User: The target is a diguanylate cyclase from Bdellovibrionota.

Target sequence: MVKEKHYQLLTKQIKAITEGETNFIANCANITALLHEGFPFLWTGFYFVDDHELILGPFQGPVACTRIPYGKGVCGSAWQEEKTLIVGNVHEFPGHIACSSASNSEIVVPIFKNSKVVAVLDIDSTELDYFDKTDQKYLEQIVSECL

Starting binder: GSLRRELRRAKQRLAIEELKVLRPIFAAQNRVLFAIMDAFRRARERAGNLEALRELYEAAVDEVYEFFFPIPEEVMEFFDRIEREVEEEFRRRQ

Co-folded model of the target and the binder:
């Protein structure tokens, strides 16, 4: 679809910027900037696994929660389930952690190293049902190829 | 050695310059998308047929992406050509 072509352009840019850089945090920072500039997202950021919780990493958008427990909220659930979660209405998600009152839908993509989740990419929208399988496909591609 | 590092830096500089050109195009696209999102959010509060409204929203979003897509695509193709010329020049200097 048309959004797919836009993701394809952005992915080329992300690859060009992250190529040759080996620092995980630096690449995460640039990925959030490029994704957030390329789409009308409310919030784009990473959370890093630290023991039994997620710690806020690089992000774009309003102030966010600093820590999210394993299995809690969409981010903690994506970590626990080890798969991408697309939530059409965050207010109906059991155990949702409301870091921003403006968020209505969310996608969370886990990032794997050695078959373990080491981080999640979290993206929020002000619109209900904003994210779909196209977002999942390209966001998973970006994190797997650039991180 | 040093030629490979020099090529890598040149390509990184090109990518940065490409982003400087692309950023205002993406900003304009997002401004239109935010306006559409705001309009349909307000309309949703009064809508009698949410499915029909959703279809109109999706079509409008697709039109924005279709309108803007050729512009960044041409920018990126131009920078791809320059990058290939830089790579060829480094190959000649070996």
């Amino acid at each position: 679809m048309v959004k797919e072509k836009h993701y394809q352009l952005l992915t080329k840019q992300i690859k060009a910027i992250t190529e040759g850089e080996t620092n995980f945090i630096a690449n995460c920072a640039n990925i959030t900037a490029l994704l957030h500039e390329g789409f009308p997202f409310l919030w784009t950021g990473f959370y890093f696994v630290d023991d039994h919780e997620l710690i806020l990493g690089p992000f774009q958008g309003p102030v966010a929660c600093t820590r999210i427990p394993y299995g809690k909220g969409v981010c903690g659930s994506a970590w626990q389930e080890e798969k991408t979660l697309i939530v059409g209405n965050v207010h109906e998600f059991p155990g949702h952690i409301a870091c921003s009152s403006a968020s209505n839908s969310e996608i969370v993509v886990p990032i794997f190293k050695n078959s373990k989740v080491v981080a999640v990419l979290d993206i929020d929208s002000t619109e209900l049902d904003y994210f779909d399988k196209t977002d999942q496909k390209y966001l998973e591609q970006i994190v797997s190829e650039c991180l | 050695g040093s030629l490979r590092r020099e090529l890598r830096r040149a390509k990184q500089r090109l990518a940065i310059e490409e982003l400087k050109v692309l950023r205002p195009i993406f900003a304009a696209q997002n401004r239109v998308l935010f306006a559409i999102m705001d309009a349909f959010r307000r309309a949703r509060e009064r809508a009698g047929n949410l499915e029909a409204l959703r279809e109109l929203y999706e079509a409008a979003v697709d039109e924005v992406y279709e309108f803007f897509f050729p512009i960044p695509e041409e920018v990126m193709e131009f920078f791809d050509r320059i990058e290939r010329e830089v790579e060829e020049e480094f190959r000649r200097r070996q």

All structures and binding effects here are computed predictions rather than measurements.

Binder F34 rests against target P40, and binder R54 hydrogen-bonds to the backbone of target D129. Weaker or stronger: the binder with F34Y and R54E?

Expert: Weaker, as predicted, so the starting binder remains the baseline. Y34 keeps P40 and adds a hydrogen bond to the target's F41 backbone, but E54 loses its contact. A carboxylate cannot replace arginine as a donor, which may contribute.

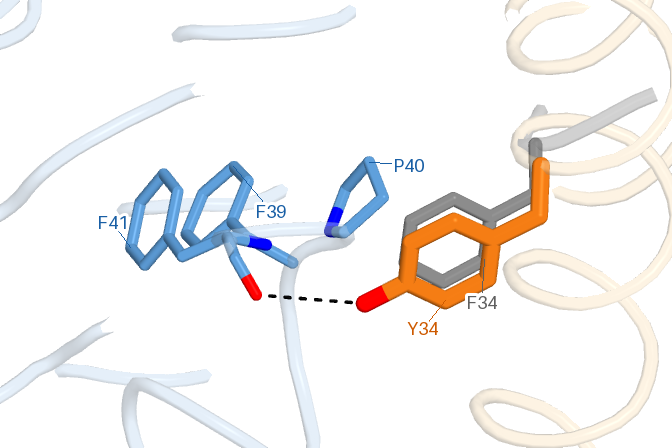
F34Y near target F39, P40 and F41, with the old side chain gray, the new one orange and target residues blue. Each close-up shows one of several predicted models, with close polar atoms joined by dashes; a bond that most other predictions lack is treated as absent in the text.

User: Binder R23 forms a salt bridge with target E37, while M37 lies against target P40, E127 and Y130. Briefly: R23N with M37Y, and binding?

Expert: They sharply impair predicted binding and are dropped. Y37 adds a hydrogen bond to Y130, but N23 only grazes E37, and binder R44 loses its bridge to E127. The lost charge pairing may outweigh the gain.

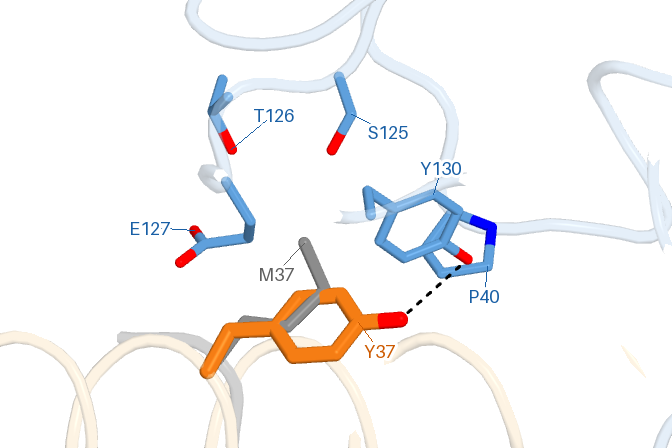
M37Y near target P40, E127 and Y130.

User: Binder E66 contacts target V2, and F69 contacts K5 and L9. Do E66R and F69L weaken the interaction?

Expert: No, the modelled interaction is essentially unaffected, and the baseline stays. R66 still meets V2, while L69 trades L9 for V2. This patch seems tolerant of charge reversal and a smaller hydrophobic side chain.

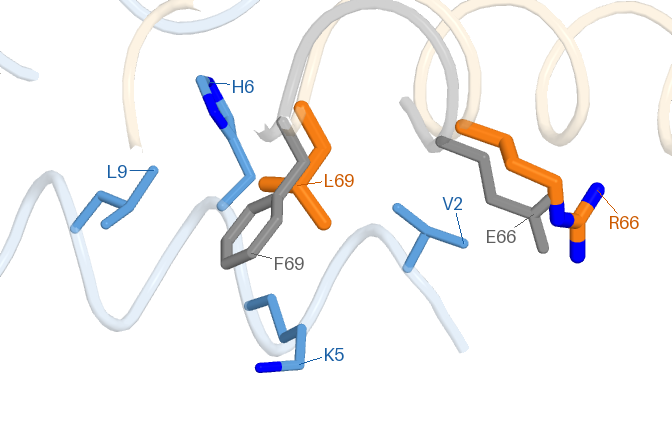
F69L and E66R near target V2, K5, H6 and L9.

User: Binder Y65 sits against target V2 and H6, and E73 grazes L9. I'd welcome your opinion on whether Y65D with E73V pushes affinity up or down.

Expert: Far down, by prediction, so neither is kept. The binder has no reliable placement, leaving its contacts unknown. Replacing an aromatic ring with a short, charged side chain could remove useful packing.

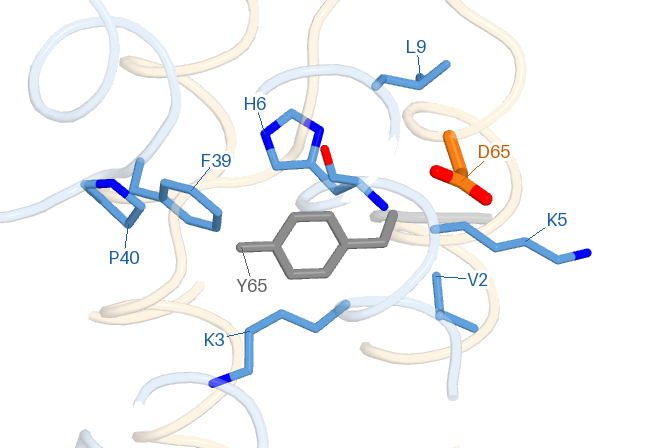
Y65D laid onto the earlier design's pose, near target V2, K3 and H6.

User: Binder Q29 hydrogen-bonds to target H6, and F69 touches K5 and L9. Is it true that Q29F with F69W would leave binding unaffected?

Expert: No, predicted binding drops steeply, and both are discarded. The binding geometry is again uncertain. Two larger side chains might crowd the target's first helix, but neither can be singled out.

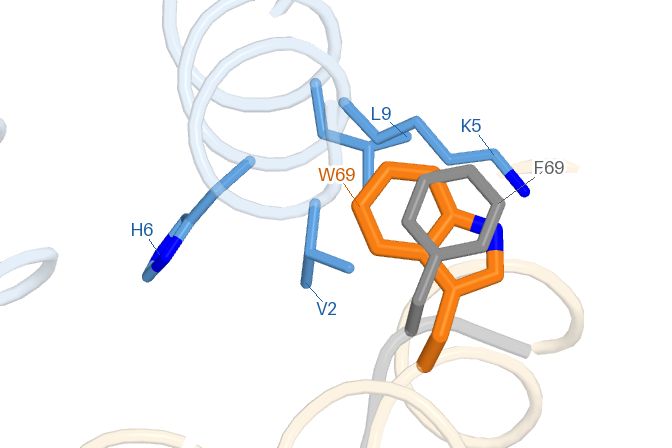
F69W near target V2, K5, H6 and L9.

User: Binder I16 brushes target I17, and F34 rests against P40. Weaker or stronger with I16M and F34R?

Expert: Stronger in the prediction, making this the baseline. M16 settles against I17 and R34 keeps P40, although binder F69 loses L9. Flexible methionine may reach the hydrophobic I17 better, while arginine's long stem can still cover proline. The credit cannot be divided.

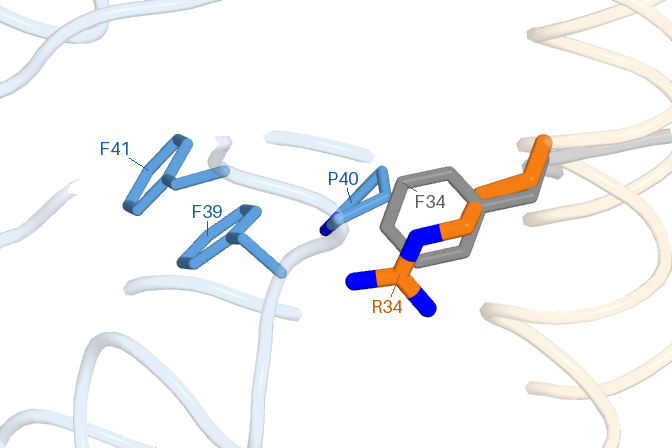
F34R near target F39, P40 and F41.

User: Binder Q12 lightly touches target A16, I17 and E19, while F26 contacts H6, L9, L10 and G38. Briefly: Q12F with F26W, and binding?

Expert: They improve computed binding and join the baseline. F12 lies against I17, W26 meets H6, L10, E37 and G38, and binder F69 regains L9. Phenylalanine plausibly buries more of I17, and the broader tryptophan may better fill the space between the target's helices.

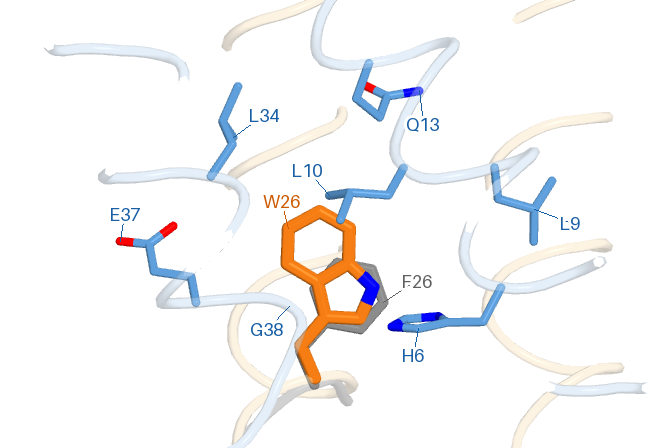
F26W near target H6, L10, E37 and G38.

User: Binder A15 skims target Q13, A16 and I17, and Q29 now only skims H6 and G38. Do A15D and Q29V weaken the interaction?

Expert: Yes, the modelled interaction weakens greatly, and the baseline stands. No dependable arrangement emerges. Aspartate may be costly beside the nonpolar A16 and I17, and branched valine is less suited to a helix than glutamine.

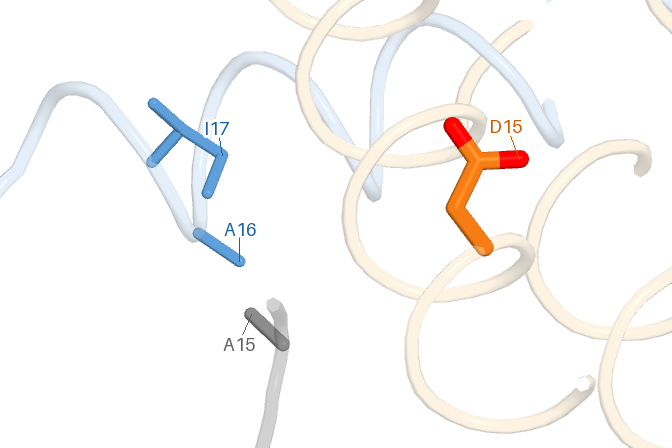
A15D laid onto the earlier design's pose, near target A16 and I17.

User: Binder V32 has no persistent target contact, and P72 touches target L9. Would you say V32E with P72A pushes affinity up or down?

Expert: Up, by prediction, and both are carried forward. E32 stays clear of the target and A72 only brushes L9, so contacts do not explain the gain. Both new residues favor helices more than the old ones, which may steady the binder.

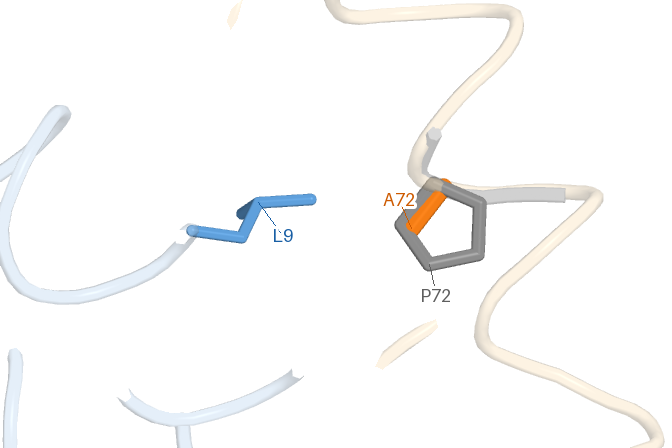
P72A near target L9.

User: Binder R44 grazes target L128, and F69 covers K5, H6 and L9. Is it true that R44F with F69V would leave binding unaffected?

Expert: Yes, essentially unaffected in the model, so the baseline holds. F44 makes no lasting contact, V69 trades L9 for V2, and binder E73 gains a salt bridge to K5. Such adjustments may offset losing the ring at 69.

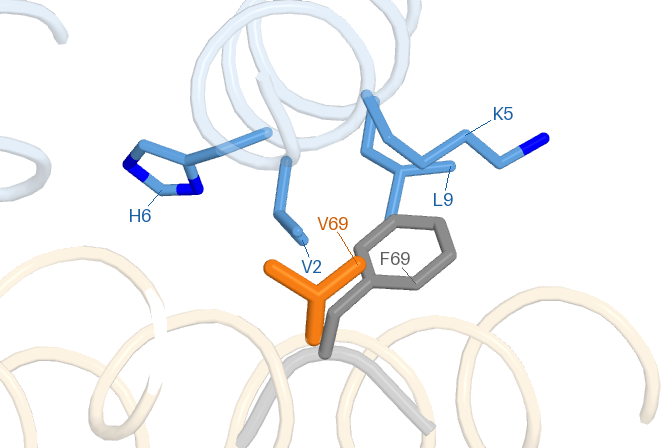
F69V near target V2, K5, H6 and L9.

User: Binder R8 brushes target G20, while Y65 contacts V2, K3 and H6. Weaker or stronger with R8F and Y65L?

Expert: Weaker, as computed, and neither is retained. F8 rests against G20, while L65 keeps V2 and K3 but loses H6. Leucine may cover this end of the target helix less well than a ring, though R8F could also be responsible.

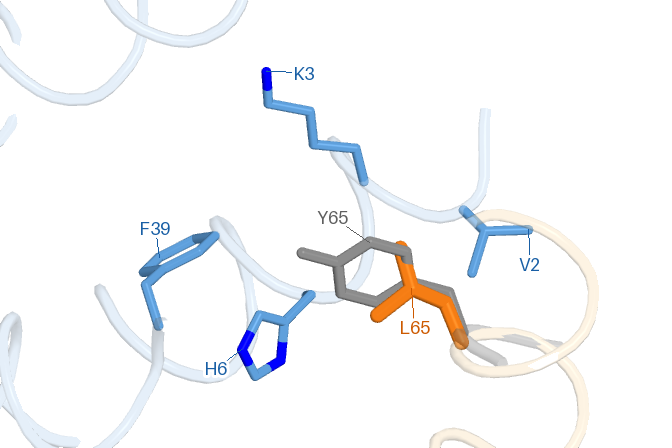
Y65L near target V2, K3, H6 and F39.

User: Binder L22 contacts target Q13, and A72 grazes L9. Briefly: L22Y with A72Y, and binding?

Expert: No appreciable predicted effect, so the baseline is unchanged. Y22 adds L9, and Y72 reaches H6 and L9, but binder F69 loses both. The new rings seem to take over surface that was already covered.

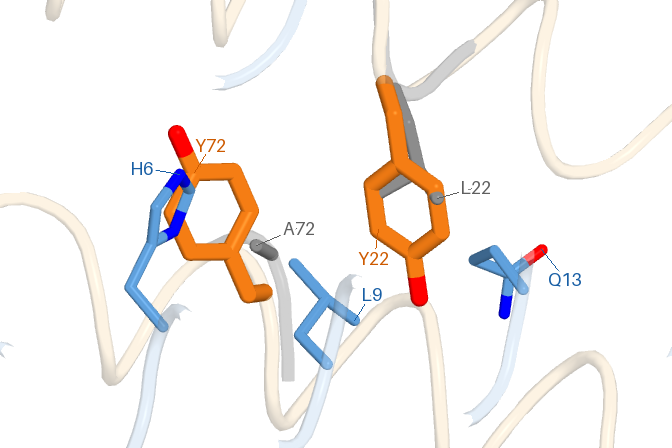
L22Y and A72Y near target H6, L9 and Q13.

User: Binder E18 lies against target Q13 and hydrogen-bonds to it, while Q29 skims H6 and G38. Do E18Q and Q29H weaken the interaction?

Expert: Yes, severely in the prediction, and both are dropped. Q18 loses the hydrogen bond, H29 remains marginal, and binder W26 loses L10 and E37. The neutral amide may hold Q13 less well, but every design changing Q29 so far also fares badly.

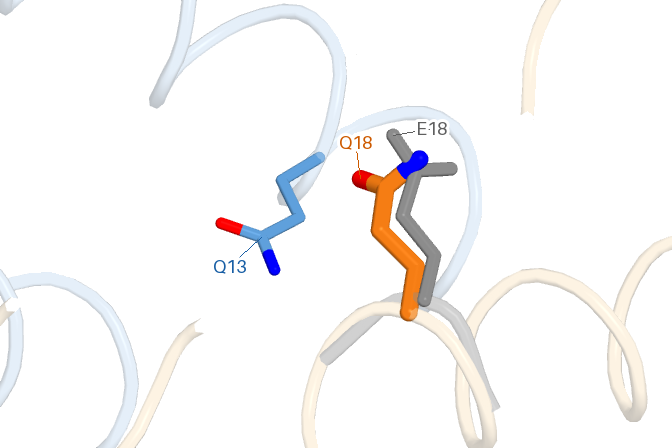
E18Q near target Q13.

User: Binder A15 skims target Q13, A16 and I17, and F69 covers K5, H6 and L9. In your view, does A15F with F69Y push affinity up or down?

Expert: Neither direction, the predictions suggest, so the baseline stays. F15 engages Q13, A16 and I17 more fully, and Y69 keeps K5 and L9. Binder E18 and L19 lose packing on that same helix, possibly cancelling the gain.

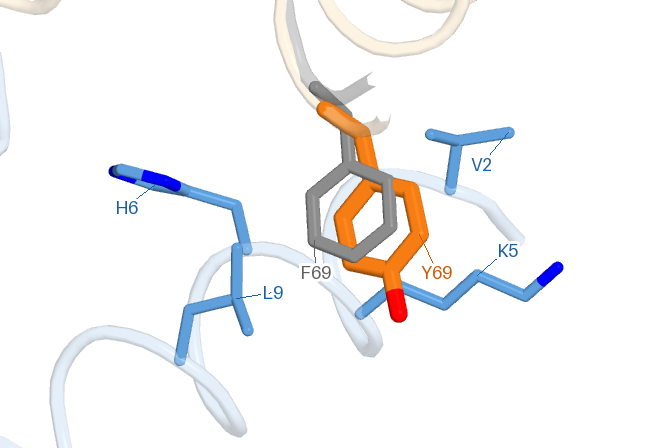
F69Y near target V2, K5, H6 and L9.

User: Binder N30 hydrogen-bonds to the target's E37 backbone and contacts F39 and P40. Binder R41 hydrogen-bonds to T126 and forms a salt bridge with E127. Is it true that N30D with R41A would leave binding unaffected?

Expert: No, expected binding falls sharply, and neither is kept. D30 retains only P40 and A41 loses contact, although binder R44 picks up E127. Aspartate lacks asparagine's donor group and alanine cannot pair with a charge, so either could matter.

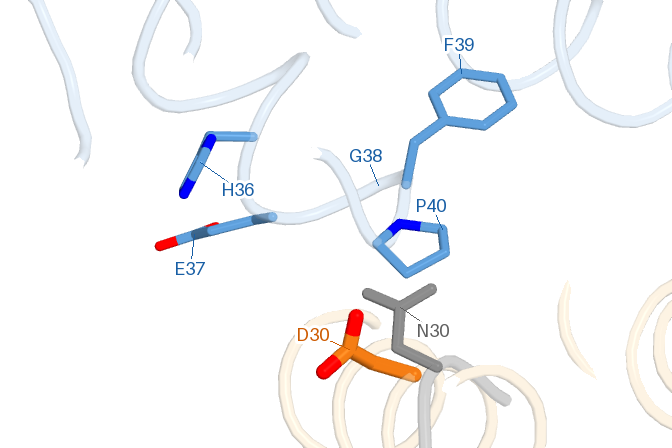
N30D near target E37, F39 and P40.

User: Binder E18 hydrogen-bonds to target Q13, and N30 to the E37 backbone. Weaker or stronger with E18L and N30F?

Expert: Much weaker, as modelled, so the baseline stands. L18 disengages, while F30 touches F39 and P40 without the hydrogen bond. Nonpolar bulk appears a poor substitute for these polar contacts.

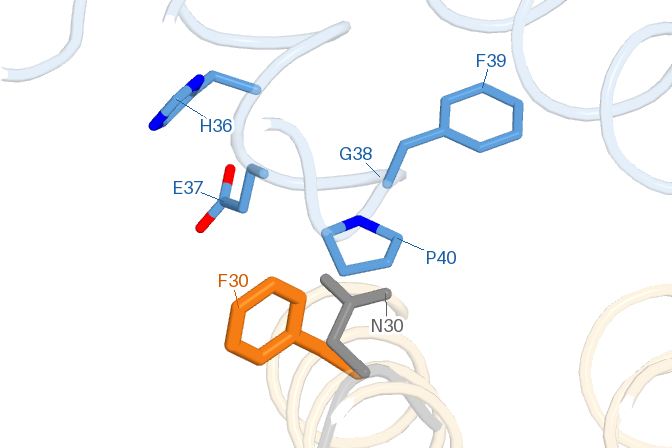
N30F near target E37, F39 and P40.

User: Binder L19 contacts target Q13, I17 and L34, while Y65 contacts V2, K3 and H6. Briefly: L19N with Y65W, and binding?

Expert: Essentially no predicted effect, and the baseline holds. N19 exchanges its packing for a hydrogen bond to target E37. W65 loses H6, as leucine does, so aromatic bulk may matter more than that contact. Binder E18 loses Q13 while W26 gains a hydrogen bond to it, perhaps compensating.

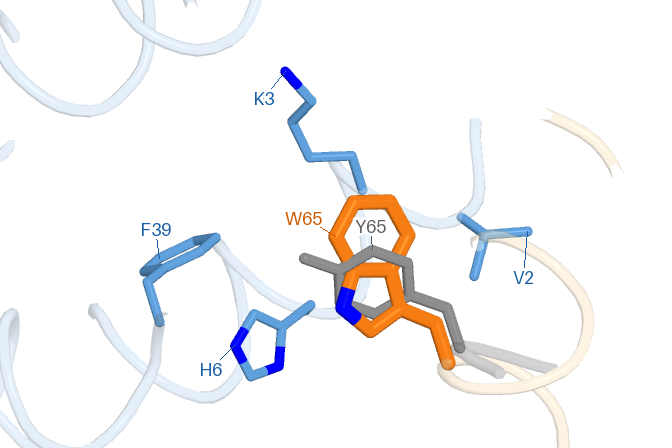
Y65W near target V2, K3, H6 and F39.

User: Binder Q29 skims target H6 and G38, and R34 rests against P40. Do Q29W and R34Y weaken the interaction?

Expert: Yes, the computed interaction weakens greatly, and both are discarded. W29 presses against H6 and Y34 again bonds to the target's F41 backbone, but binder E18 and L19 lose Q13. The added bulk may shift the binder's helix.

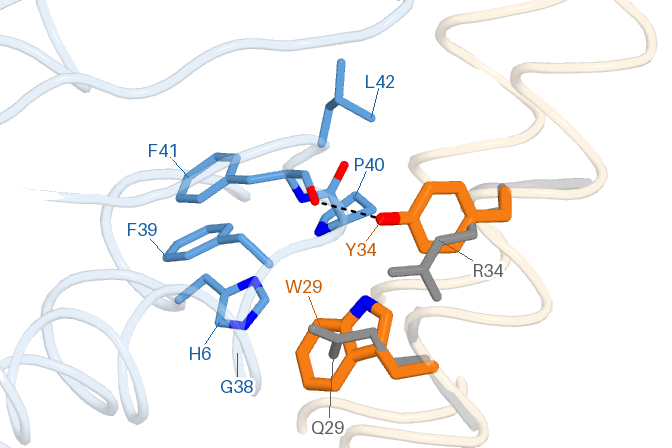
R34Y and Q29W near target H6, G38, P40 and F41.

User: Which design is best overall, and what does this target want?

Expert: The best carries Q12F, I16M, F26W, V32E, F34R and P72A, and is predicted to bind far better than the start, with a confidently modelled interface.

Final binder: GSLRRELRRAKFRLAMEELKVLRPIWAAQNRELRAIMDAFRRARERAGNLEALRELYEAAVDEVYEFFFPIAEEVMEFFDRIEREVEEEFRRRQ

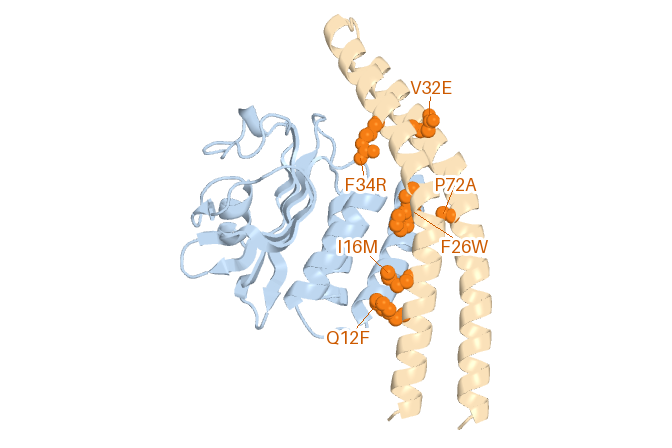
The final complex, with the target pale blue, the binder pale orange and changed side chains as orange spheres.

Changes come in pairs, so individual preferences are inferences. The predictions favor hydrophobic binder residues at 12 and 16 against target I17, tryptophan at 26 between H6, L10 and G38, and an aromatic at 65 beside V2 and K3. Binder L33, R34 and M37 cover target P40, and helix-friendly residues seem to suit 32 and 72.

They also favor keeping the binder's polar contacts: E18 with target Q13, R23 with E37, N30 with the E37 backbone, and R41 with T126 and E127. Position 69 tolerates leucine, valine or tyrosine, and extra rings at 15, 22 and 72 bring no evident gain. The predictions argue against aspartate at 15, 30 or 65, tyrosine at 34, and replacing Q29, whose light contacts do not explain why every design altering it fares so poorly.